# Side-chain changes in an antibody Fv directed at ribosomal protein bS6

The site on bacterial small ribosomal subunit protein bS6 poses a mixed chemical problem. Acidic and basic side chains lie among aromatic ones and exposed strand edges, so a binder must cover nonpolar surface without leaving buried polar groups unpaired.

Target sequence: MAKRYYETTRHYESVFVLKPTLTEEEVQRRLQEIRETIQKKGGQILQEEDWGIKKLAYPIKNFQHGRYFIFRITSSNPELPNHLDFYYKISDDIIRWLNFQVKVKEGKNA

Starting Fv: VH: EVQLVQSGAEVKKPGASVKVSCKASGYTFTSYQIHWVRQAPGQGLEWIGYIAPYSGITTYRRKFQGRVTMTADTSTSTVYMELSSLRSEDTAVYYCARFVYDDNGRYDAYWGQGTLVTVSS VL: DVQVTQSPSSLSASVGDRVTITCRSSQSLNAFLIGDDLSWYLHKPGKAPQLLIYEADTRASGVPDRFSGSGSGTDFTLTISSLQPEDFATYYCQQDYPGIYTFGQGTKVEIK

The predicted pose of the binder on its target:
């Protein structure tokens, strides 16, 4: 059997901010596209958080507020953050994002 | 007008579970999160978690992770908070609350009337 | 989890006094480019909490101008410029550190 040197599970967090003017239906449609993109690129979403509308420390694209989400993701694809960066960059209703790897203590705390 | 109406007081024994309801009216139920906050006798306010009713997304304070479950029924505009493995220190008034920015960017908080849960042997 | 500490735990004051309550967070509230998300509540027994201040310094609708908030980052202050009889209550600061709400332990304001 080939060694599995390249099948390291990594943990990522994807924080993204939607325009505050979206309807809940529009928000849910965008979330579904994001979930599908993550899954297609080899990610598994462990947790989704909806931080609701937050006031921004400074305006972004003339918005004073934004709807914040964080997805906590596992993947063996080291390019997953780059794929998400590109997807968010070309999405008009996503006004800000940050994708980053997190170090988690592996073991009993799942 | 926005209203959050909670179920009545409960008396439970240690080890049991309790499920408190919060019925919302006066706004679009699926558009806003509902939070749960409790206050034990002689203690301060303690946030438990929230649910986003449309998606079912929940976040719980670490202390309650594994013992609390929040659910929403969009057909009745009602949120439920269930707390299991009850202990005497879970005796508290439990509030549901809606913390929200309105369309004008003004922040407001709407609270239910509170539900007393008493855990005693 | 973020720790939020109020000072003092209680105080005695007379009508007309200036009252200052402080709130300190163990972490800055400025994560992910979110502004200072700190609120102040008034709570009386048998009633639901009442929002006084949000975003550190903005009064909620219908709140008298004797209530003011200030501060940023980790240190915040609620000031009541001239205490009224209806202001004897317990006051809480509440921080939203991305997705986790944390209340301070409370400050009881009692009549002297």

All structures are modelled, and all effects on binding are predicted from those models rather than measured. Binder residues carry the prefix HC (heavy chain) or LC (light chain), and unprefixed residues belong to the target. Numbering is sequential along each chain. Each variant is built on and compared with the running best, initially the starting Fv.

## HC Y50F and HC Y101F

HC Tyr50 lies against Asp50 and hydrogen-bonds to its backbone, while HC Tyr101 rests on Ile53 and His65. When both lose their hydroxyls, predicted affinity falls sharply. No reliable binding geometry emerges, so the new contacts are unknown. Loss of the backbone bond is a plausible cause, but neither change is isolated.

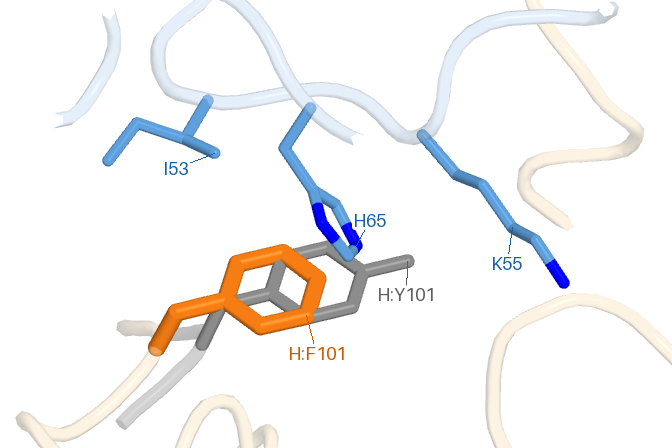
HC Y101F, with the old side chain gray, the new one orange, and target Ile53, Lys55 and His65 blue. Each close-up shows one of several predicted models, with close polar atoms joined by dashes; the discussion ignores those that don't recur across predictions.

## HC G105L

HC Gly105 in CDR-H3 only grazes His65. With leucine here, predicted affinity increases, and this variant becomes the running best. The new side chain reaches Pro20 in a target loop, probably burying enough nonpolar surface to outweigh a lost contact between HC Ile57 and Glu49.

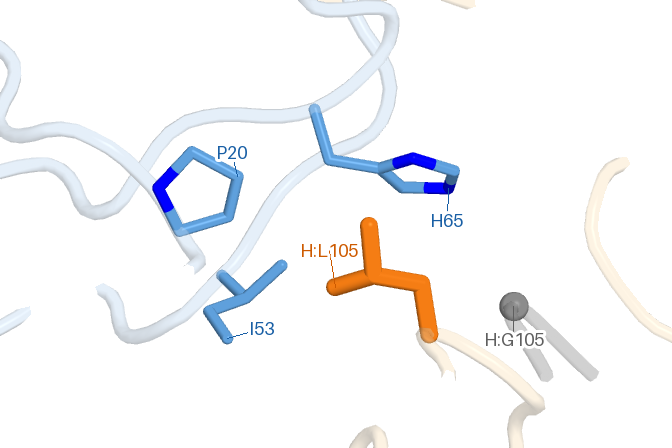
HC G105L with Pro20, Ile53 and His65.

## HC Y54K, HC N104D and LC I34M

HC Tyr54 covers helical Glu24 and Gln28, HC Asn104 has no stable partner, and LC Ile34 sits against Trp51, Lys54 and Tyr68. Predicted affinity decreases. LC Met34 keeps the same neighbours and HC Asp104 stays unengaged, but HC Lys54 loses Glu24 despite their opposite charges. Reduced helix coverage may contribute.

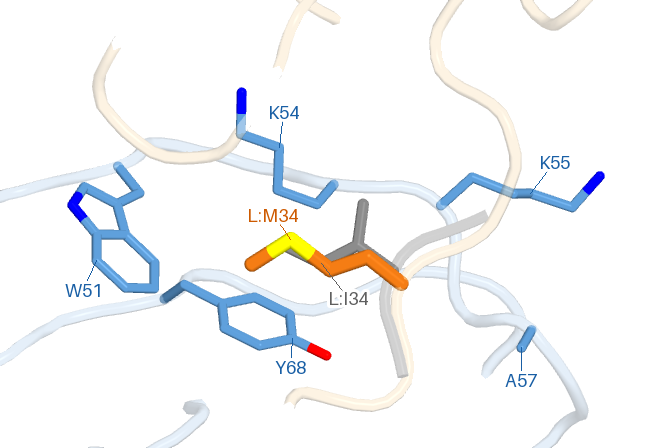
LC I34M with Trp51, Lys54 and Tyr68.

## LC L33V

LC Leu33 in CDR-L1 pairs its backbone with that of Ala57 and contacts Tyr58 and Arg96. Valine leaves predicted affinity essentially unchanged and is not kept. It preserves the backbone bond and Tyr58 contact while trading Arg96 for Leu56 and Ile60, apparently an even exchange.

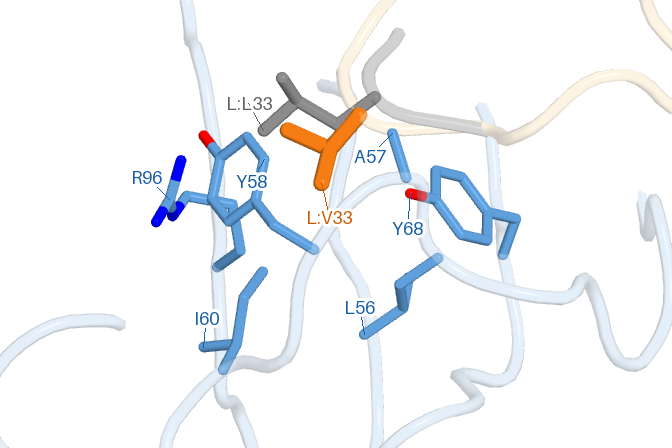
LC L33V with Leu56, Ala57, Tyr58, Ile60 and Arg96.

## HC L105G, HC R106K and LC I34F

HC Leu105 touches Pro20, HC Arg106 makes no lasting contact, and LC Ile34 meets Trp51, Lys54 and Tyr68. A large fall in predicted affinity follows. The Pro20 contact disappears, and although LC Phe34 retains its partners, LC Leu33 loses Tyr58. Removing the helpful leucine probably explains part of the fall, and the bulky ring may also disturb CDR-L1.

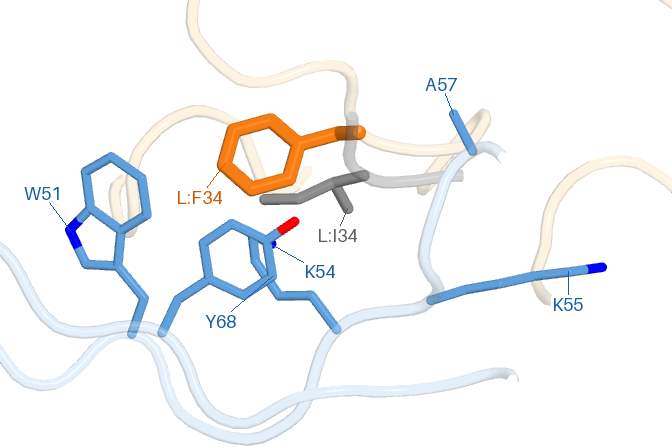
LC I34F with Trp51, Lys54 and Tyr68.

## LC I34E and LC P98R

LC Ile34 and LC Pro98 in CDR-L3 both lean on Trp51. Predicted affinity holds roughly level, and the running best stands. Both replacements still touch Trp51, while LC Glu34 forms a salt bridge with Lys54 and LC Arg98 forms one with Glu13. The cost of stripping water from the new charges may cancel their benefit.

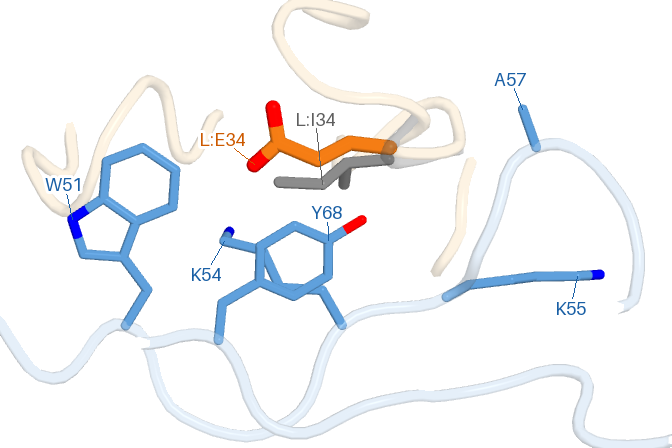
LC I34E with Trp51, Lys54 and Tyr68.

## HC A52V, HC I57L and LC D96L

HC Ala52 brushes Asp50, HC Ile57 contacts Glu48 and Asp50, and LC Asp96 forms a salt bridge with Lys54. Predicted affinity is little changed, so nothing carries forward. HC Val52 takes up the Asp50 packing that HC Leu57 relinquishes. The salt bridge is lost, but LC Tyr101 now hydrogen-bonds to Lys54, suggesting compensation in both regions.

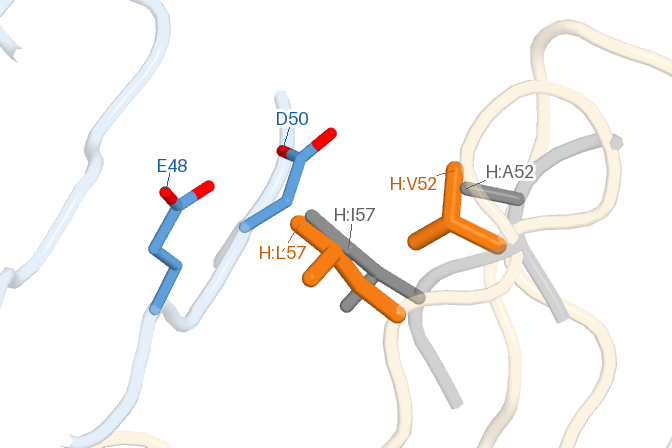
HC I57L and HC A52V with Glu48 and Asp50.

## HC Y54L, HC I57V and LC D96N

HC Tyr54 spans Glu24 and Gln28, HC Ile57 spans Glu48 and Asp50, and LC Asp96 pairs with Lys54. Here predicted affinity falls. HC Leu54 keeps only Gln28, HC Val57 scarcely reaches Glu48, and LC Asn96 offers Lys54 a neutral hydrogen bond. These modest losses probably add up.

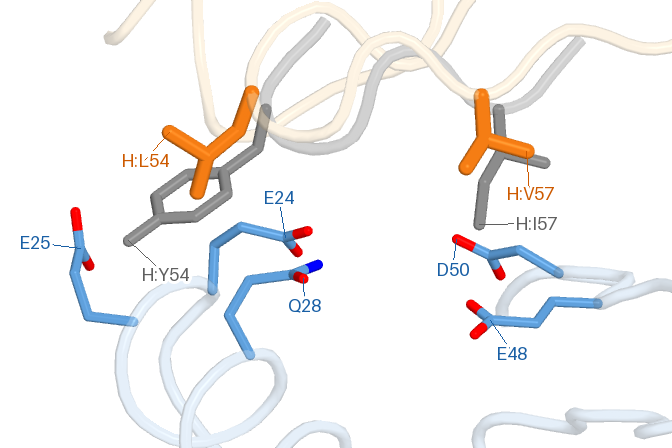
HC Y54L and HC I57V with Glu24, Gln28, Glu48 and Asp50.

## HC D108K, LC L33F and LC P98R

HC Asp108 has no persistent target contact, LC Leu33 lies against Tyr58 and Arg96, and LC Pro98 touches Trp51. Predicted affinity rises, and all three changes enter the running best. LC Phe33 keeps the same partners, LC Arg98 adds a salt bridge to Glu13, and LC Tyr101 bonds to Lys54. An aromatic ring may suit the tyrosine and arginine surfaces, and the ion pair may help. HC Lys108 remains unengaged, although an indirect contribution cannot be excluded.

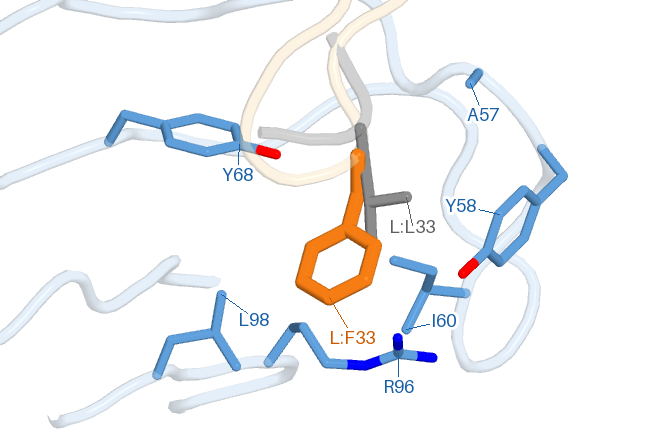
LC L33F with Ala57, Tyr58 and Arg96.

## HC S31Y

HC Ser31 in CDR-H1 lies just within reach of Glu24. Tyrosine makes no clear difference to predicted affinity and is not retained. It covers Glu24 and Glu25 and hydrogen-bonds to the latter, but the bond from LC Tyr101 to Lys54 disappears, possibly offsetting the gain.

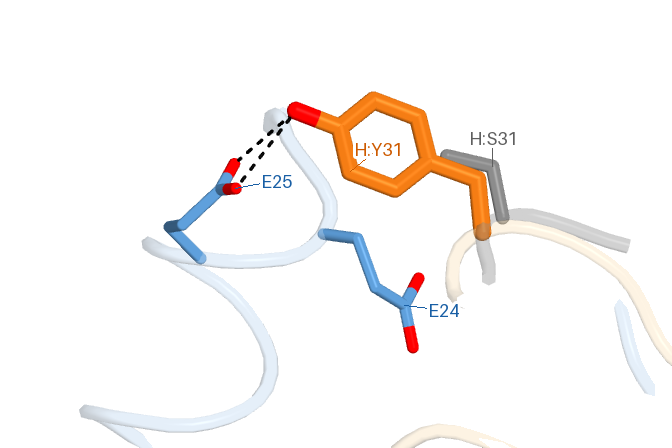
HC S31Y with Glu24 and Glu25.

## HC S31H and HC Y54N

HC Ser31 skims Glu24, which HC Tyr54 covers along with Gln28. Predicted affinity stays about level, leaving the running best in place. HC Asn54 largely withdraws from the helix while HC His31 settles against Glu24. The tyrosine therefore seems dispensable when a neighbouring loop supplies helix contact.

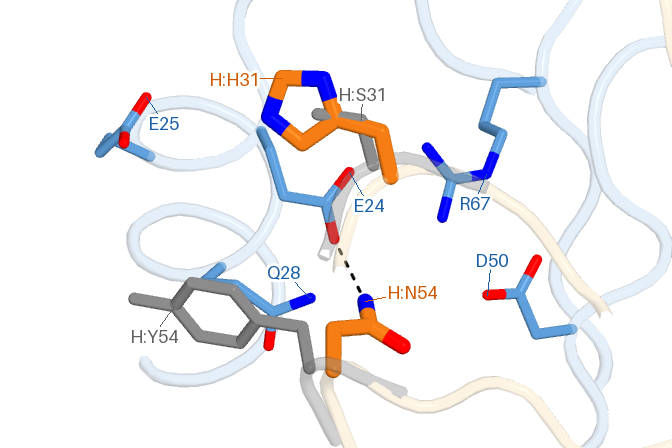
HC Y54N and HC S31H with Glu24, Glu25 and Gln28.

## HC S55T, LC F33N and LC I34L

HC Ser55 grazes Gln28, LC Phe33 rests on Tyr58 and Arg96, and LC Ile34 contacts Trp51, Lys54 and Tyr68. The combination decreases predicted affinity. HC Thr55 stays marginal and LC Leu34 keeps its partners. LC Asn33 bonds to the target backbone but gives up the ring's packing, a likely cost, and HC Gln33 loses its bond to the Asp50 side chain.

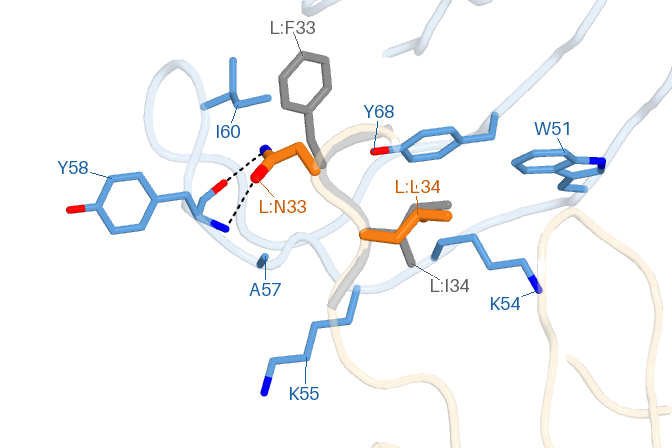
LC F33N and LC I34L with Trp51, Lys54, Ala57, Tyr58 and Tyr68.

## HC I57T and LC F33R

HC Ile57 lies along Glu48, Glu49 and Asp50, and LC Phe33 meets Tyr58 and Arg96. Predicted affinity falls steeply. LC Arg33 preserves the packing and bonds to Tyr58, but places positive charge beside Arg96. HC Thr57 keeps only Glu48, and HC Gln33 and HC Tyr50 lose hydrogen bonds to Asp50. Both repulsion and a loosened hold on the acidic strand probably contribute.

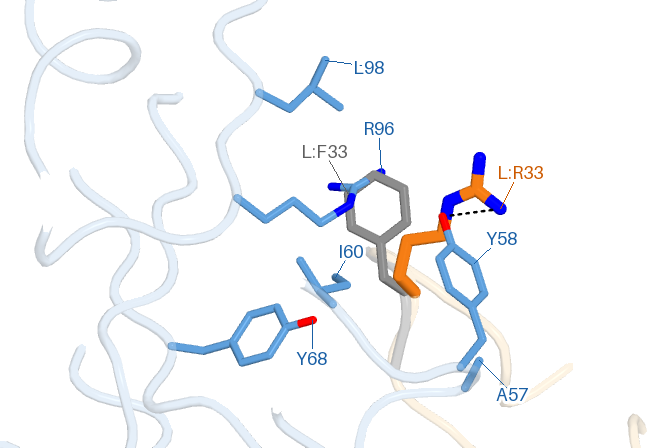
LC F33R with Ala57, Tyr58 and Arg96.

## LC N30S, LC F33L and LC R98P

LC Asn30 has no consistent partner, LC Phe33 contacts Tyr58 and Arg96, and LC Arg98 pairs with Glu13. Predicted affinity decreases markedly. LC Leu33 still packs, but the Glu13 salt bridge is gone, LC Phe32 loses Leu98, and LC Tyr101 releases Lys54. Because HC Lys108 remains, the earlier gain probably owes much to the two LC changes reversed here, although LC N30S is not isolated.

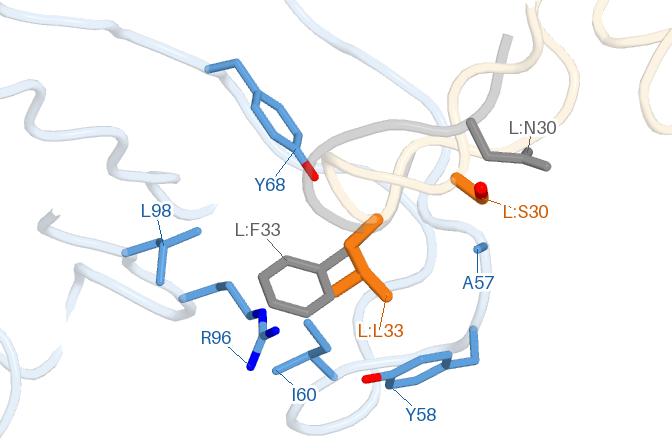
LC F33L and LC N30S with Tyr58, Ile60, Arg96 and Leu98.

## HC Y54F and HC Y101W

HC Tyr54 contacts Glu24 and Gln28, and HC Tyr101 contacts Ile53 and His65. With these aromatic exchanges, predicted affinity falls. Both rings keep their partners, and HC Trp101 also reaches Lys55, which loses its salt bridge to LC Glu55. HC Gln33 trades its bond to the Asp50 side chain for one to the Trp51 backbone. The larger indole may disrupt nearby polar pairs, though the missing hydroxyl of HC Phe54 could also matter.

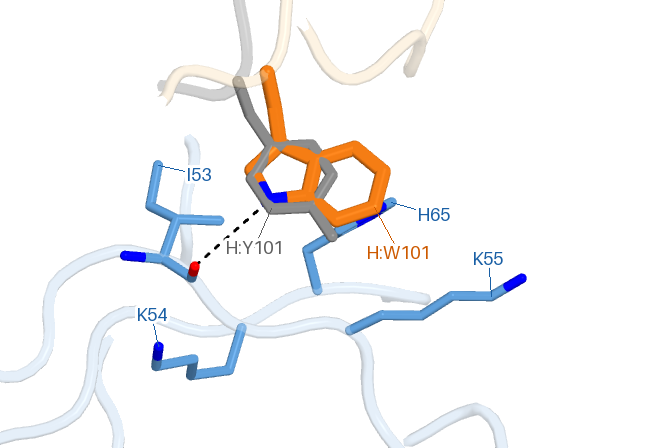
HC Y101W with Ile53, Lys55 and His65.

## HC V100G and LC G35A

HC Val100 has no sustained target contact, and LC Gly35 pairs its backbone with that of Lys55. Predicted affinity increases, and both changes are kept. LC Ala35 retains the bond and adds packing against Lys55, while HC Leu105 gains Ile53. The methyl group may fill a small gap, and HC Gly100 may let CDR-H3 settle closer, but their effects cannot be separated.

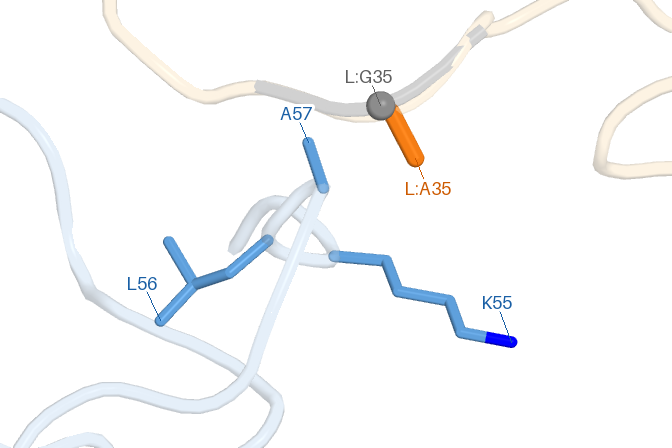
LC G35A with Lys55, Leu56 and Ala57.

## Combined changes: HC V100G, G105L and D108K with LC L33F, G35A and P98R

This last variant is the overall best. Its predicted affinity rises far above that of the starting Fv, and its interface is modelled with confidence.

Final Fv: VH: EVQLVQSGAEVKKPGASVKVSCKASGYTFTSYQIHWVRQAPGQGLEWIGYIAPYSGITTYRRKFQGRVTMTADTSTSTVYMELSSLRSEDTAVYYCARFGYDDNLRYKAYWGQGTLVTVSS VL: DVQVTQSPSSLSASVGDRVTITCRSSQSLNAFFIADDLSWYLHKPGKAPQLLIYEADTRASGVPDRFSGSGSGTDFTLTISSLQPEDFATYYCQQDYRGIYTFGQGTKVEIK

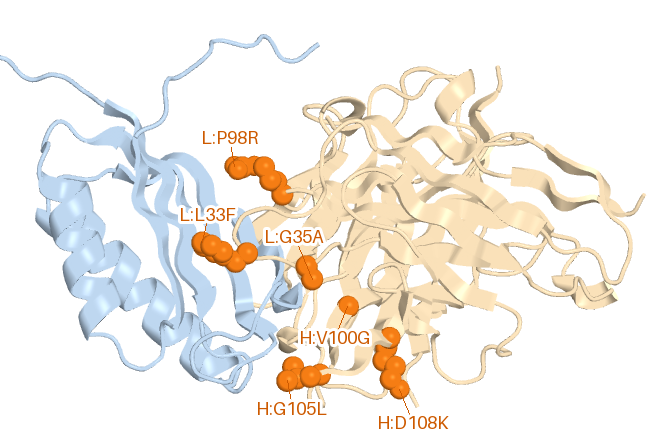
The final complex, with the target pale blue, the binder pale orange and the changed side chains as orange spheres.

The predictions favor a CDR-L1 that hydrogen-bonds to the backbone of Lys55 and Ala57 and surrounds those bonds with nonpolar side chains. LC Phe32 covers Val15, Trp51, Leu98 and Phe100, LC Phe33 meets Tyr58 and Arg96, LC Ile34 sits by Trp51 and Tyr68, and the small LC Ala35 touches Lys55. Complementary charges border this patch, with LC Arg98 facing Glu13 and LC Asp37 and the more replaceable LC Asp96 facing Lys54.

On the heavy chain, the models favor hydrogen bonds to Asp50 from HC Gln33 and HC Tyr50, a large aliphatic residue at HC 57, and helix coverage from HC 54 or HC 31. HC Tyr101 and HC Leu105 cover the region around Pro20, Ile53 and His65, and that leucine is the only gain traced to a single change.

Changes best avoided, all judged from combined variants, include removing the hydroxyls at HC 50 and HC 101 together, placing a polar or cationic residue at LC 33, and enlarging HC 101 or LC 34. An added salt bridge or peripheral contact does not necessarily raise predicted affinity.